Minibinder variants against a bacterial dUTPase

The binder covered a patch of strands, neighbouring loops and a short helix on deoxyuridine 5'-triphosphate nucleotidohydrolase (dUTPase) from Pseudomonadota, a surface that mixed hydrophobic and charged side chains. It was an 83-residue minibinder that met this patch with two helices. All structures and effects described here were predicted by a structural model and, though plausible, have not been checked by experiment.

Target sequence: MTTARRPGKSGAGVRVGVVRLAHGRSLPLPAYQTKGAAGLDLLAALDVQAPMTLAPGARVLVPTGLIIELPPGYEAQVRPRSGLALNYGVTVLNSPGTIDCDYRGEVRVILANLGQAPFEIRRGERIAQLVVSPVTHAELIEVIAVTETARGAGGFGSTGKSGAKENERSRKAVPEKKSIPSPASGSKKTRSAKAGARNR

Starting binder sequence: LHWTGMTPEERDRRRQRIMKFLRAELASTRRELAADEAQLARVRAAGNSGALRMEAANLQQDMQLLRGMIRATEAELAELAAM

The two are predicted to dock like this:
């Protein structure tokens, strides 16, 4: 009967239990890069003699060697590192990769290469960041209709510079359309692809 | 590991708790490997297009990773059992 966690002396942070699995044993625990960082660096827990190559357009599942124990009311998100995204086009495919508070599997990172060159992943490389955040549990209440607002169904910048009210005024259509001879664009060869494969 | 200051009984209880956890992790990783093996068989049965060959290669790479993880966990279990 020993579930005691190490208490924080001065912190207002949340305590997150962590276990290092065998393949991550020699790696340091995740740490914040700076005092103001929002995320903990996640490291690739690969065999040093077996780096992974991530080809352009491909994706791979990279282990971190970590299991985390989040308290109730918290989630964790696996987010990309901006340097990998900018310099190599490498991102976290399912970002943000949500980790529920009752998840007890290894934290793994789905990296995708949107760049033009192969990207090599070696043991100990910082491949993503982990952001711990409180989460609100929603209770959905079905209604017959929603209340009206000034925005209404207007999304996608509908409140931009104009500020026009709904149905207040229509702009005059100006017959400025000059038909310019333009050839129709040619057909293209396209193939519909259905993504239905289940990853594990 | 934090074994200092423990009685032999406390050390044995901690060792057993860790081994139980690692056995569960090993079983889970073995199930993942089996699922990848089954998916690879389906990919190979579906054809031999360039896309399918790439998927097969990625599965094989993932399977090698999982096998390495299994070996690491087995080694740690063996060390703990010898204590």
């Amino acid at each position: 009967m020993t579930t005691a966690r190490r208490p924080g002396k001065s912190g207002a942070g949340v305590r997150v239990g962590v276990v290092r699995l065998a393949h991550g044993r020699s790696l340091p625990l995740p740490a914040y890069q700076t005092k103001g960082a929002a995320g903990l660096d996640l490291l690739a827990a690969l065999d040093v003699q077996a780096p992974m190559t991530l080809a352009p357009g491909a994706r791979v599942l990279v282990p971190t060697g970590l299991i985390i124990e989040l308290p109730p009311g918290y989630e964790a998100q696996v987010r990309p590192r901006s340097g990998l995204a900018l310099n190599y086009g490498v991102t976290v495919l399912n970002s943000p990769g949500t980790i529920d508070c009752d998840y007890r599997g290894e934290v793994r990172v789905i990296l995708a290469n949107l760049g033009q060159a192969p990207f090599e992943i070696r043991r100990g490389e910082r491949i993503a960041q982990l952001v711990v955040s409180p989460v609100t549990h929603a209770e959905l209440i079905e209604v017959i209709a929603v209340t009206e607002t000034a925005r209404g169904a207007g999304g996608f910048g509908s409140t931009g510079k104009s500020g026009a009210k709904e149905n207040e005024r229509s702009r005059k259509a100006v017959p400025e359309k000059k038909s310019i001879p333009s050839p129709a664009s040619g057909s293209k060869k396209t193939r519909s692809a259905k993504a239905g494969a289940r990853n594990r | 590991l934090h074994w200092t200051g423990m009685t032999p009984e406390e050390r044995d209880r901690r060792r057993q708790r860790i081994m139980k956890f690692l056995r569960a992790e090993l079983a889970s990783t073995r199930r993942e490997l089996a699922a990848d093996e089954a998916q690879l068989a389906r990919v190979r049965a579906a054809g031999n297009s360039g896309a399918l060959r790439m998927e097969a290669a990625n599965l094989q790479q993932d399977m090698q990773l999982l096998r390495g993880m299994i070996r690491a966990t087995e080694a740690e279990l063996a060390e703990l059992a010898a204590m």

Each round made one edit to the parent sequence, meaning the best design up to that point.

Round 1 tried R17->T, and predicted binding to the target held steady. Neither the long, positive arginine nor the small threonine kept up a contact with the target from this position in helix 1, which probably explained the indifference. The parent sequence kept R17.

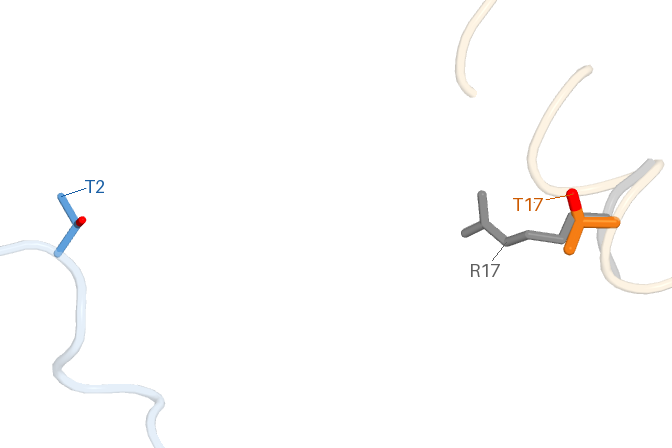
R17->T near target T2, with the old side chain in gray, the new one in orange and the target's residues in blue. These views use one predicted model apiece and draw its polar contacts as dashes; the discussion ignores those that don't recur across predictions.

In round 2, modelled binding after E32->D deteriorated. Binder E32, in helix 1, had formed salt bridges with target R108 and R200, and the variant could not be placed reliably on the target. Aspartate carries the same charge but is one methylene shorter, so reach seemed to matter along with charge. E32 stayed.

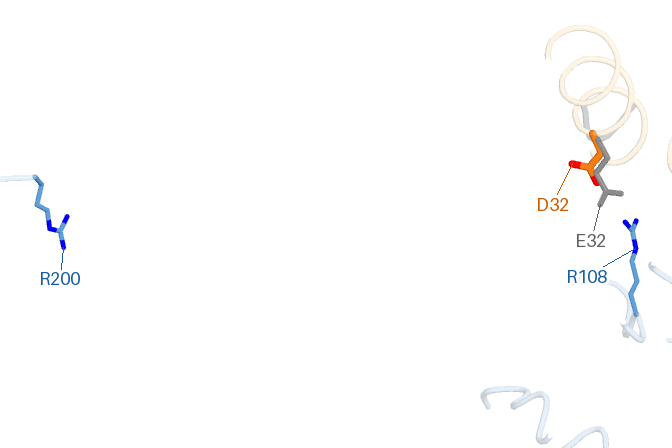
E32->D with target R108 and R200.

In round 3, the F21->W variant's predicted affinity decreased. Binder F21, in helix 1, had rested against a hydrophobic cluster of target V19, L21 and I67. With tryptophan, no dependable binding arrangement emerged, perhaps because its larger double ring did not fit the space. The edit was dropped.

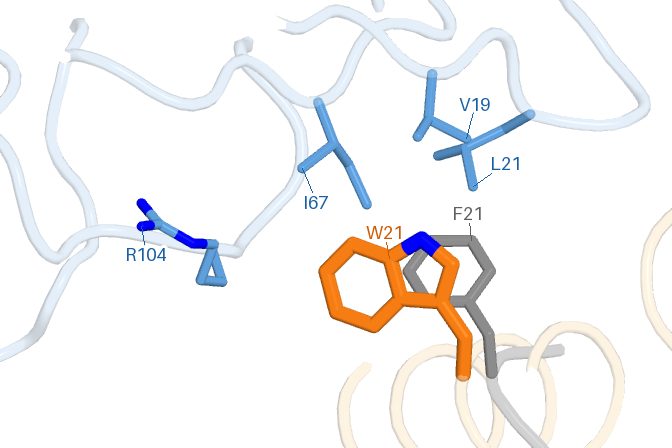
F21->W with target V19, L21, I67 and R104.

For F21->L, in round 4, computed binding was steady. The binder's new leucine still met target V19 and I67 but no longer target L21. The binder shifted, and its E76 gained packing against target R25. Taken with round 3, this suggested that the site accepted a smaller hydrophobic side chain more readily than a larger one and did not require a ring. The parent sequence kept F21.

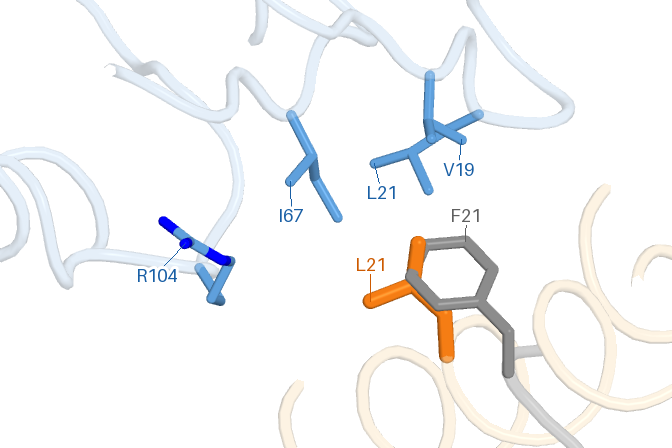
F21->L with target V19, L21, I67 and R104.

Round 5 put M69->L on the binder, and predicted affinity fell relative to the parent sequence. Binder M69, in helix 2, had lain against target H23 and P63, whereas the leucine variant's position on the target was uncertain. Both side chains are hydrophobic, so shape was the likelier cause: flexible, unbranched methionine may have reached where the shorter, branched leucine could not. M69 was retained.

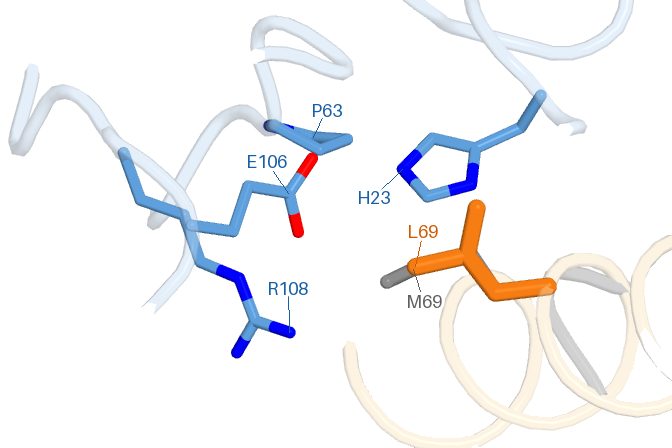
M69->L, laid onto the earlier design's pose, with target H23, P63, E106 and R108.

With L65->V, in round 6, the binder was predicted to bind the target far more avidly. Binder L65, in helix 2, had touched target M52 and P63. Valine kept both and added target L46, while farther along the helix binder R71 gained a salt bridge with target D47. The shorter side chain may have let the helix settle more snugly and brought those charges together. This variant became the parent sequence.

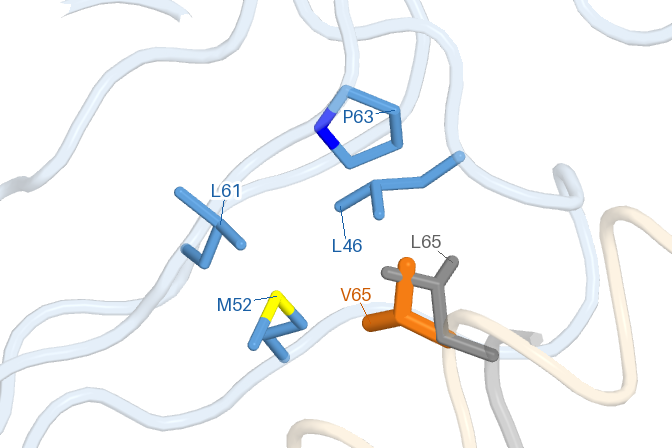
L65->V with target L46, M52, L61 and P63.

Round 7 tried L22->D, and binding rose, according to the model. Binder L22, in helix 1, had made no lasting contact with the target, while the aspartate just grazed target R25. A negative charge near that arginine was plausibly favourable, although so faint a contact explained the gain only in part. The edit was carried forward alongside V65.

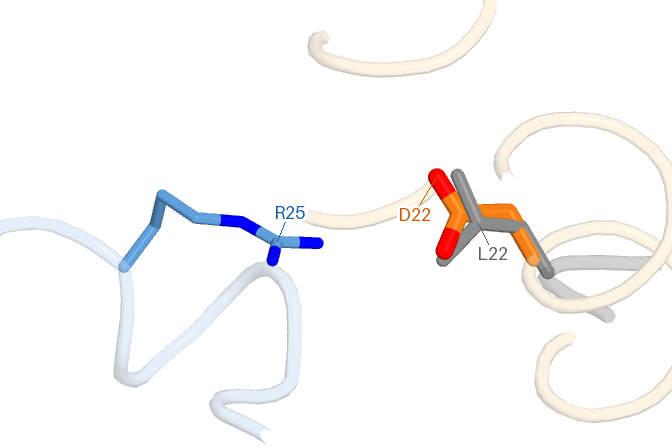
L22->D with target R25.

In round 8, predicted binding after D36->Q remained comparable. Neither aspartate nor glutamine engaged the target consistently from this position in helix 1, so removing the negative charge apparently cost nothing in this parent sequence. D36 stayed.

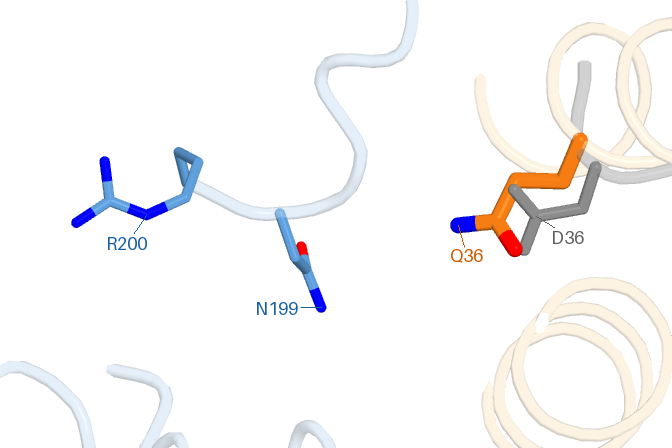
D36->Q with target N199 and R200.

In round 9, the L1->F variant's modelled affinity was maintained. Binder L1, in the loop at the start of the chain, had leaned on target R25, and phenylalanine did the same. An aromatic ring can stack on an arginine, but here it seemed to offer no more than leucine had. The edit was not kept.

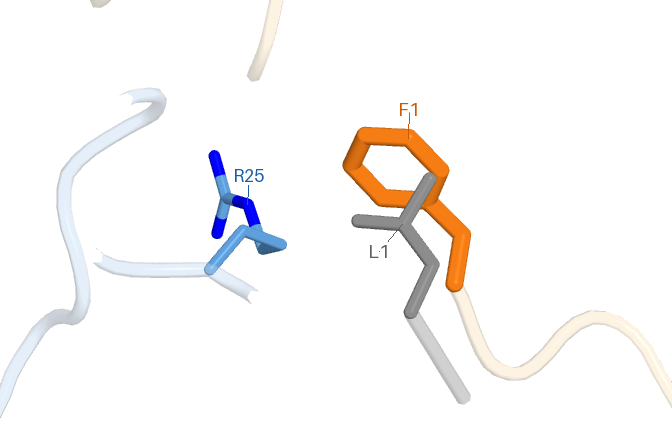
L1->F with target R25.

For R71->E, in round 10, predicted binding was far lower. Binder R71, in helix 2, had held the salt bridge with target D47 that appeared in round 6, and the model could not settle on a placement for the variant. Glutamate cannot pair with an aspartate in that way and might also repel it, so the lost bridge was the likely cause. R71 was retained.

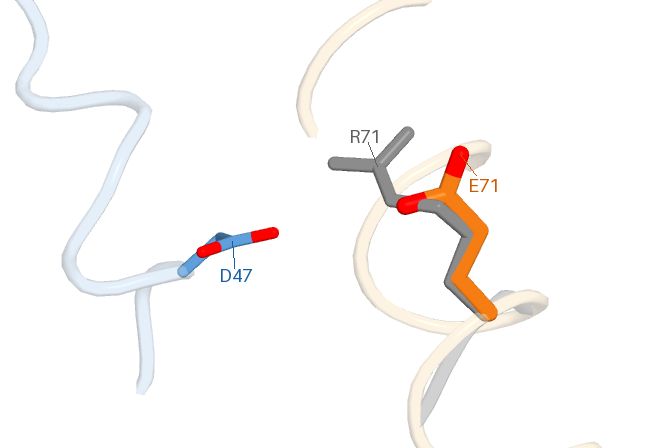
R71->E, laid onto the earlier design's pose, with target D47.

Round 11 put E55->W on the binder, and computed affinity matched that of the parent sequence. Binder E55, in helix 2, had no regular partner on the target, and tryptophan found none either. A large hydrophobic side chain seemed to add little without a surface to lie against. The parent sequence kept E55.

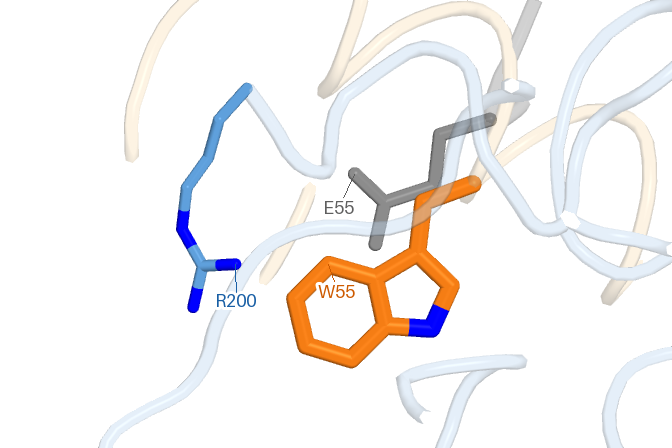
E55->W with target R200.

With R71->M, in round 12, the binder was expected to bind the target far less avidly. Methionine gave up the salt bridge with target D47 and made no stable contact in its place. The binder also moved, and its F21, on the other helix, came away from target V19, L21 and I67. Since both a neutral and a negative replacement fared badly, the missing positive charge was a better explanation than repulsion alone. R71 again stayed.

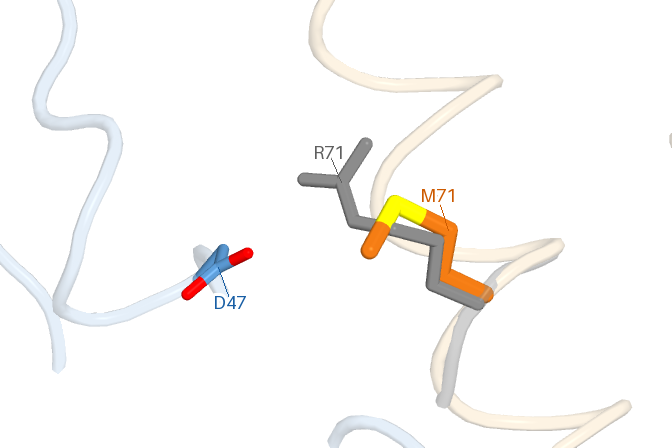
R71->M with target D47.

Round 13 tried D36->E, and modelled binding held steady. Glutamate kept the negative charge at this helix 1 position and extended it by one methylene, yet like aspartate it formed no persistent contact with the target. Length had seemed to matter at binder position 32, where there were salt bridges to maintain, but it made no evident difference here. The edit was set aside.

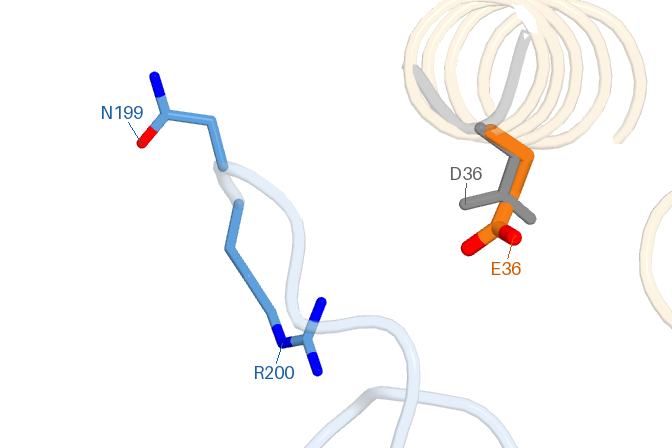
D36->E with target N199 and R200.

In round 14, computed binding after D36->S remained comparable. The small, neutral serine had no firm contact with the target, just as aspartate had none. Together with the glutamine and glutamate variants, this suggested that the position tolerated polar side chains of varied size in this parent sequence. D36 was left in place.

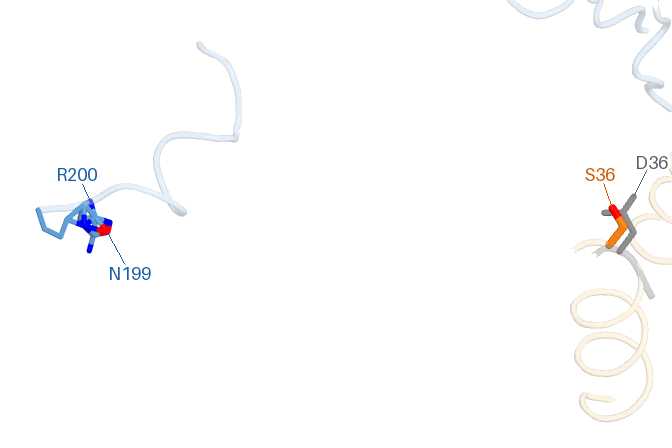
D36->S with target N199 and R200.

In round 15, the Q61->N variant's predicted affinity increased greatly. Binder Q61, in helix 2, had packed against target M52 and hydrogen-bonded to the backbone of target T53. Asparagine, with the same amide on a shorter arm, kept target M52, added target V60 and bonded instead to the backbone of target R59.

The preceding turns of the helix joined in: binder M54 came to rest on target G57 and A58, and binder N58 made its own hydrogen bond to the backbone of target R59. In exchange, binder V65 lost target M52 and binder A72 lost target A22. The shorter amide may have drawn this part of the helix against the target strand, which apparently outweighed those losses. This variant became the parent sequence.

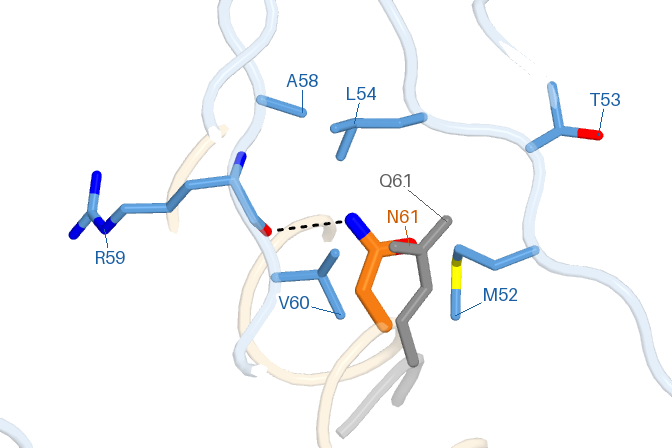
Q61->N with target M52, T53, L54, A58, R59 and V60.

For L66->V, in round 16, predicted binding was steady. Binder L66, in helix 2, had only brushed target R108, and valine kept no contact with the target. Unlike its neighbour at position 65, this residue probably lay too far toward the edge of the interface for the same swap to matter. L66 stayed.

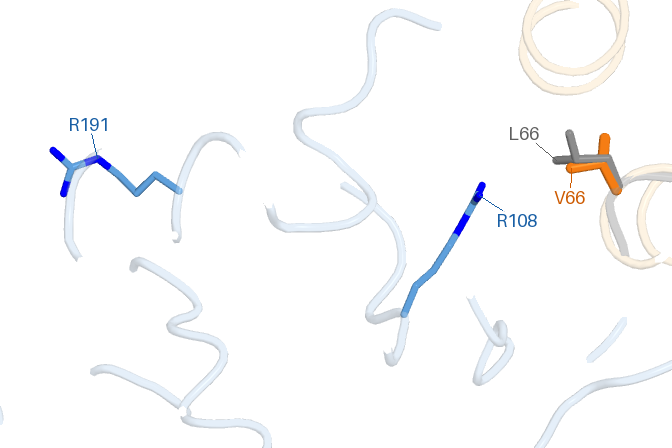
L66->V with target R108 and R191.

The best design overall was the round 15 variant, which carried L22->D/Q61->N/L65->V. It was predicted to bind far better than the starting design, and its interface was modelled with confidence.

Final binder sequence: LHWTGMTPEERDRRRQRIMKFDRAELASTRRELAADEAQLARVRAAGNSGALRMEAANLQNDMQVLRGMIRATEAELAELAAM

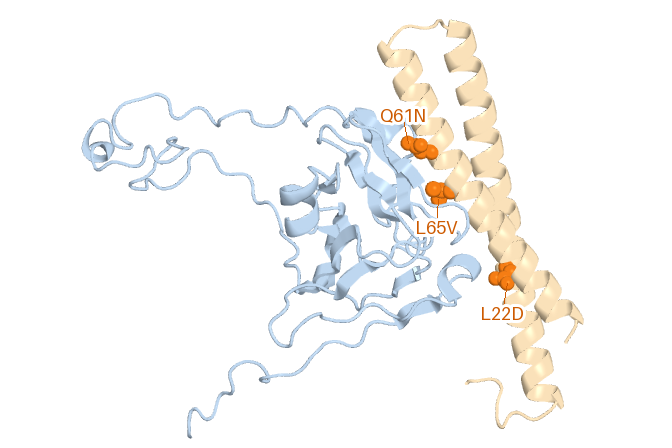
The whole final complex, with the target in pale blue, the binder in pale orange and the side chains that differ from the start as orange spheres.

The predictions favoured a binder whose helix 2 carried most of the interface. They preferred a short amide at binder position 61 for the backbone of target R59, a compact hydrophobic side chain at 65 for target L46 and P63, methionine at 69 for target H23 and P63, and a positive arginine at 71 for target D47. In the final complex, binder N58, D62 and Q64 also hydrogen-bonded to the target backbone and binder E76 paired with target R25, although none of these was varied.

On helix 1, the predictions favoured phenylalanine or leucine at binder position 21 for the cluster around target I67, aspartate over leucine at 22 near target R25, and the full length of glutamate at 32 for target R108. Binder positions 1, 17, 36, 55 and 66 were indifferent to the edits tried, though D36 formed a salt bridge with target R191 in the final design and was not retested there. The changes to avoid in the binder, by these predictions, were tryptophan at 21, a shorter acid at 32, leucine at 69, a return to the longer side chains at 61 and 65, and loss of the positive charge at 71.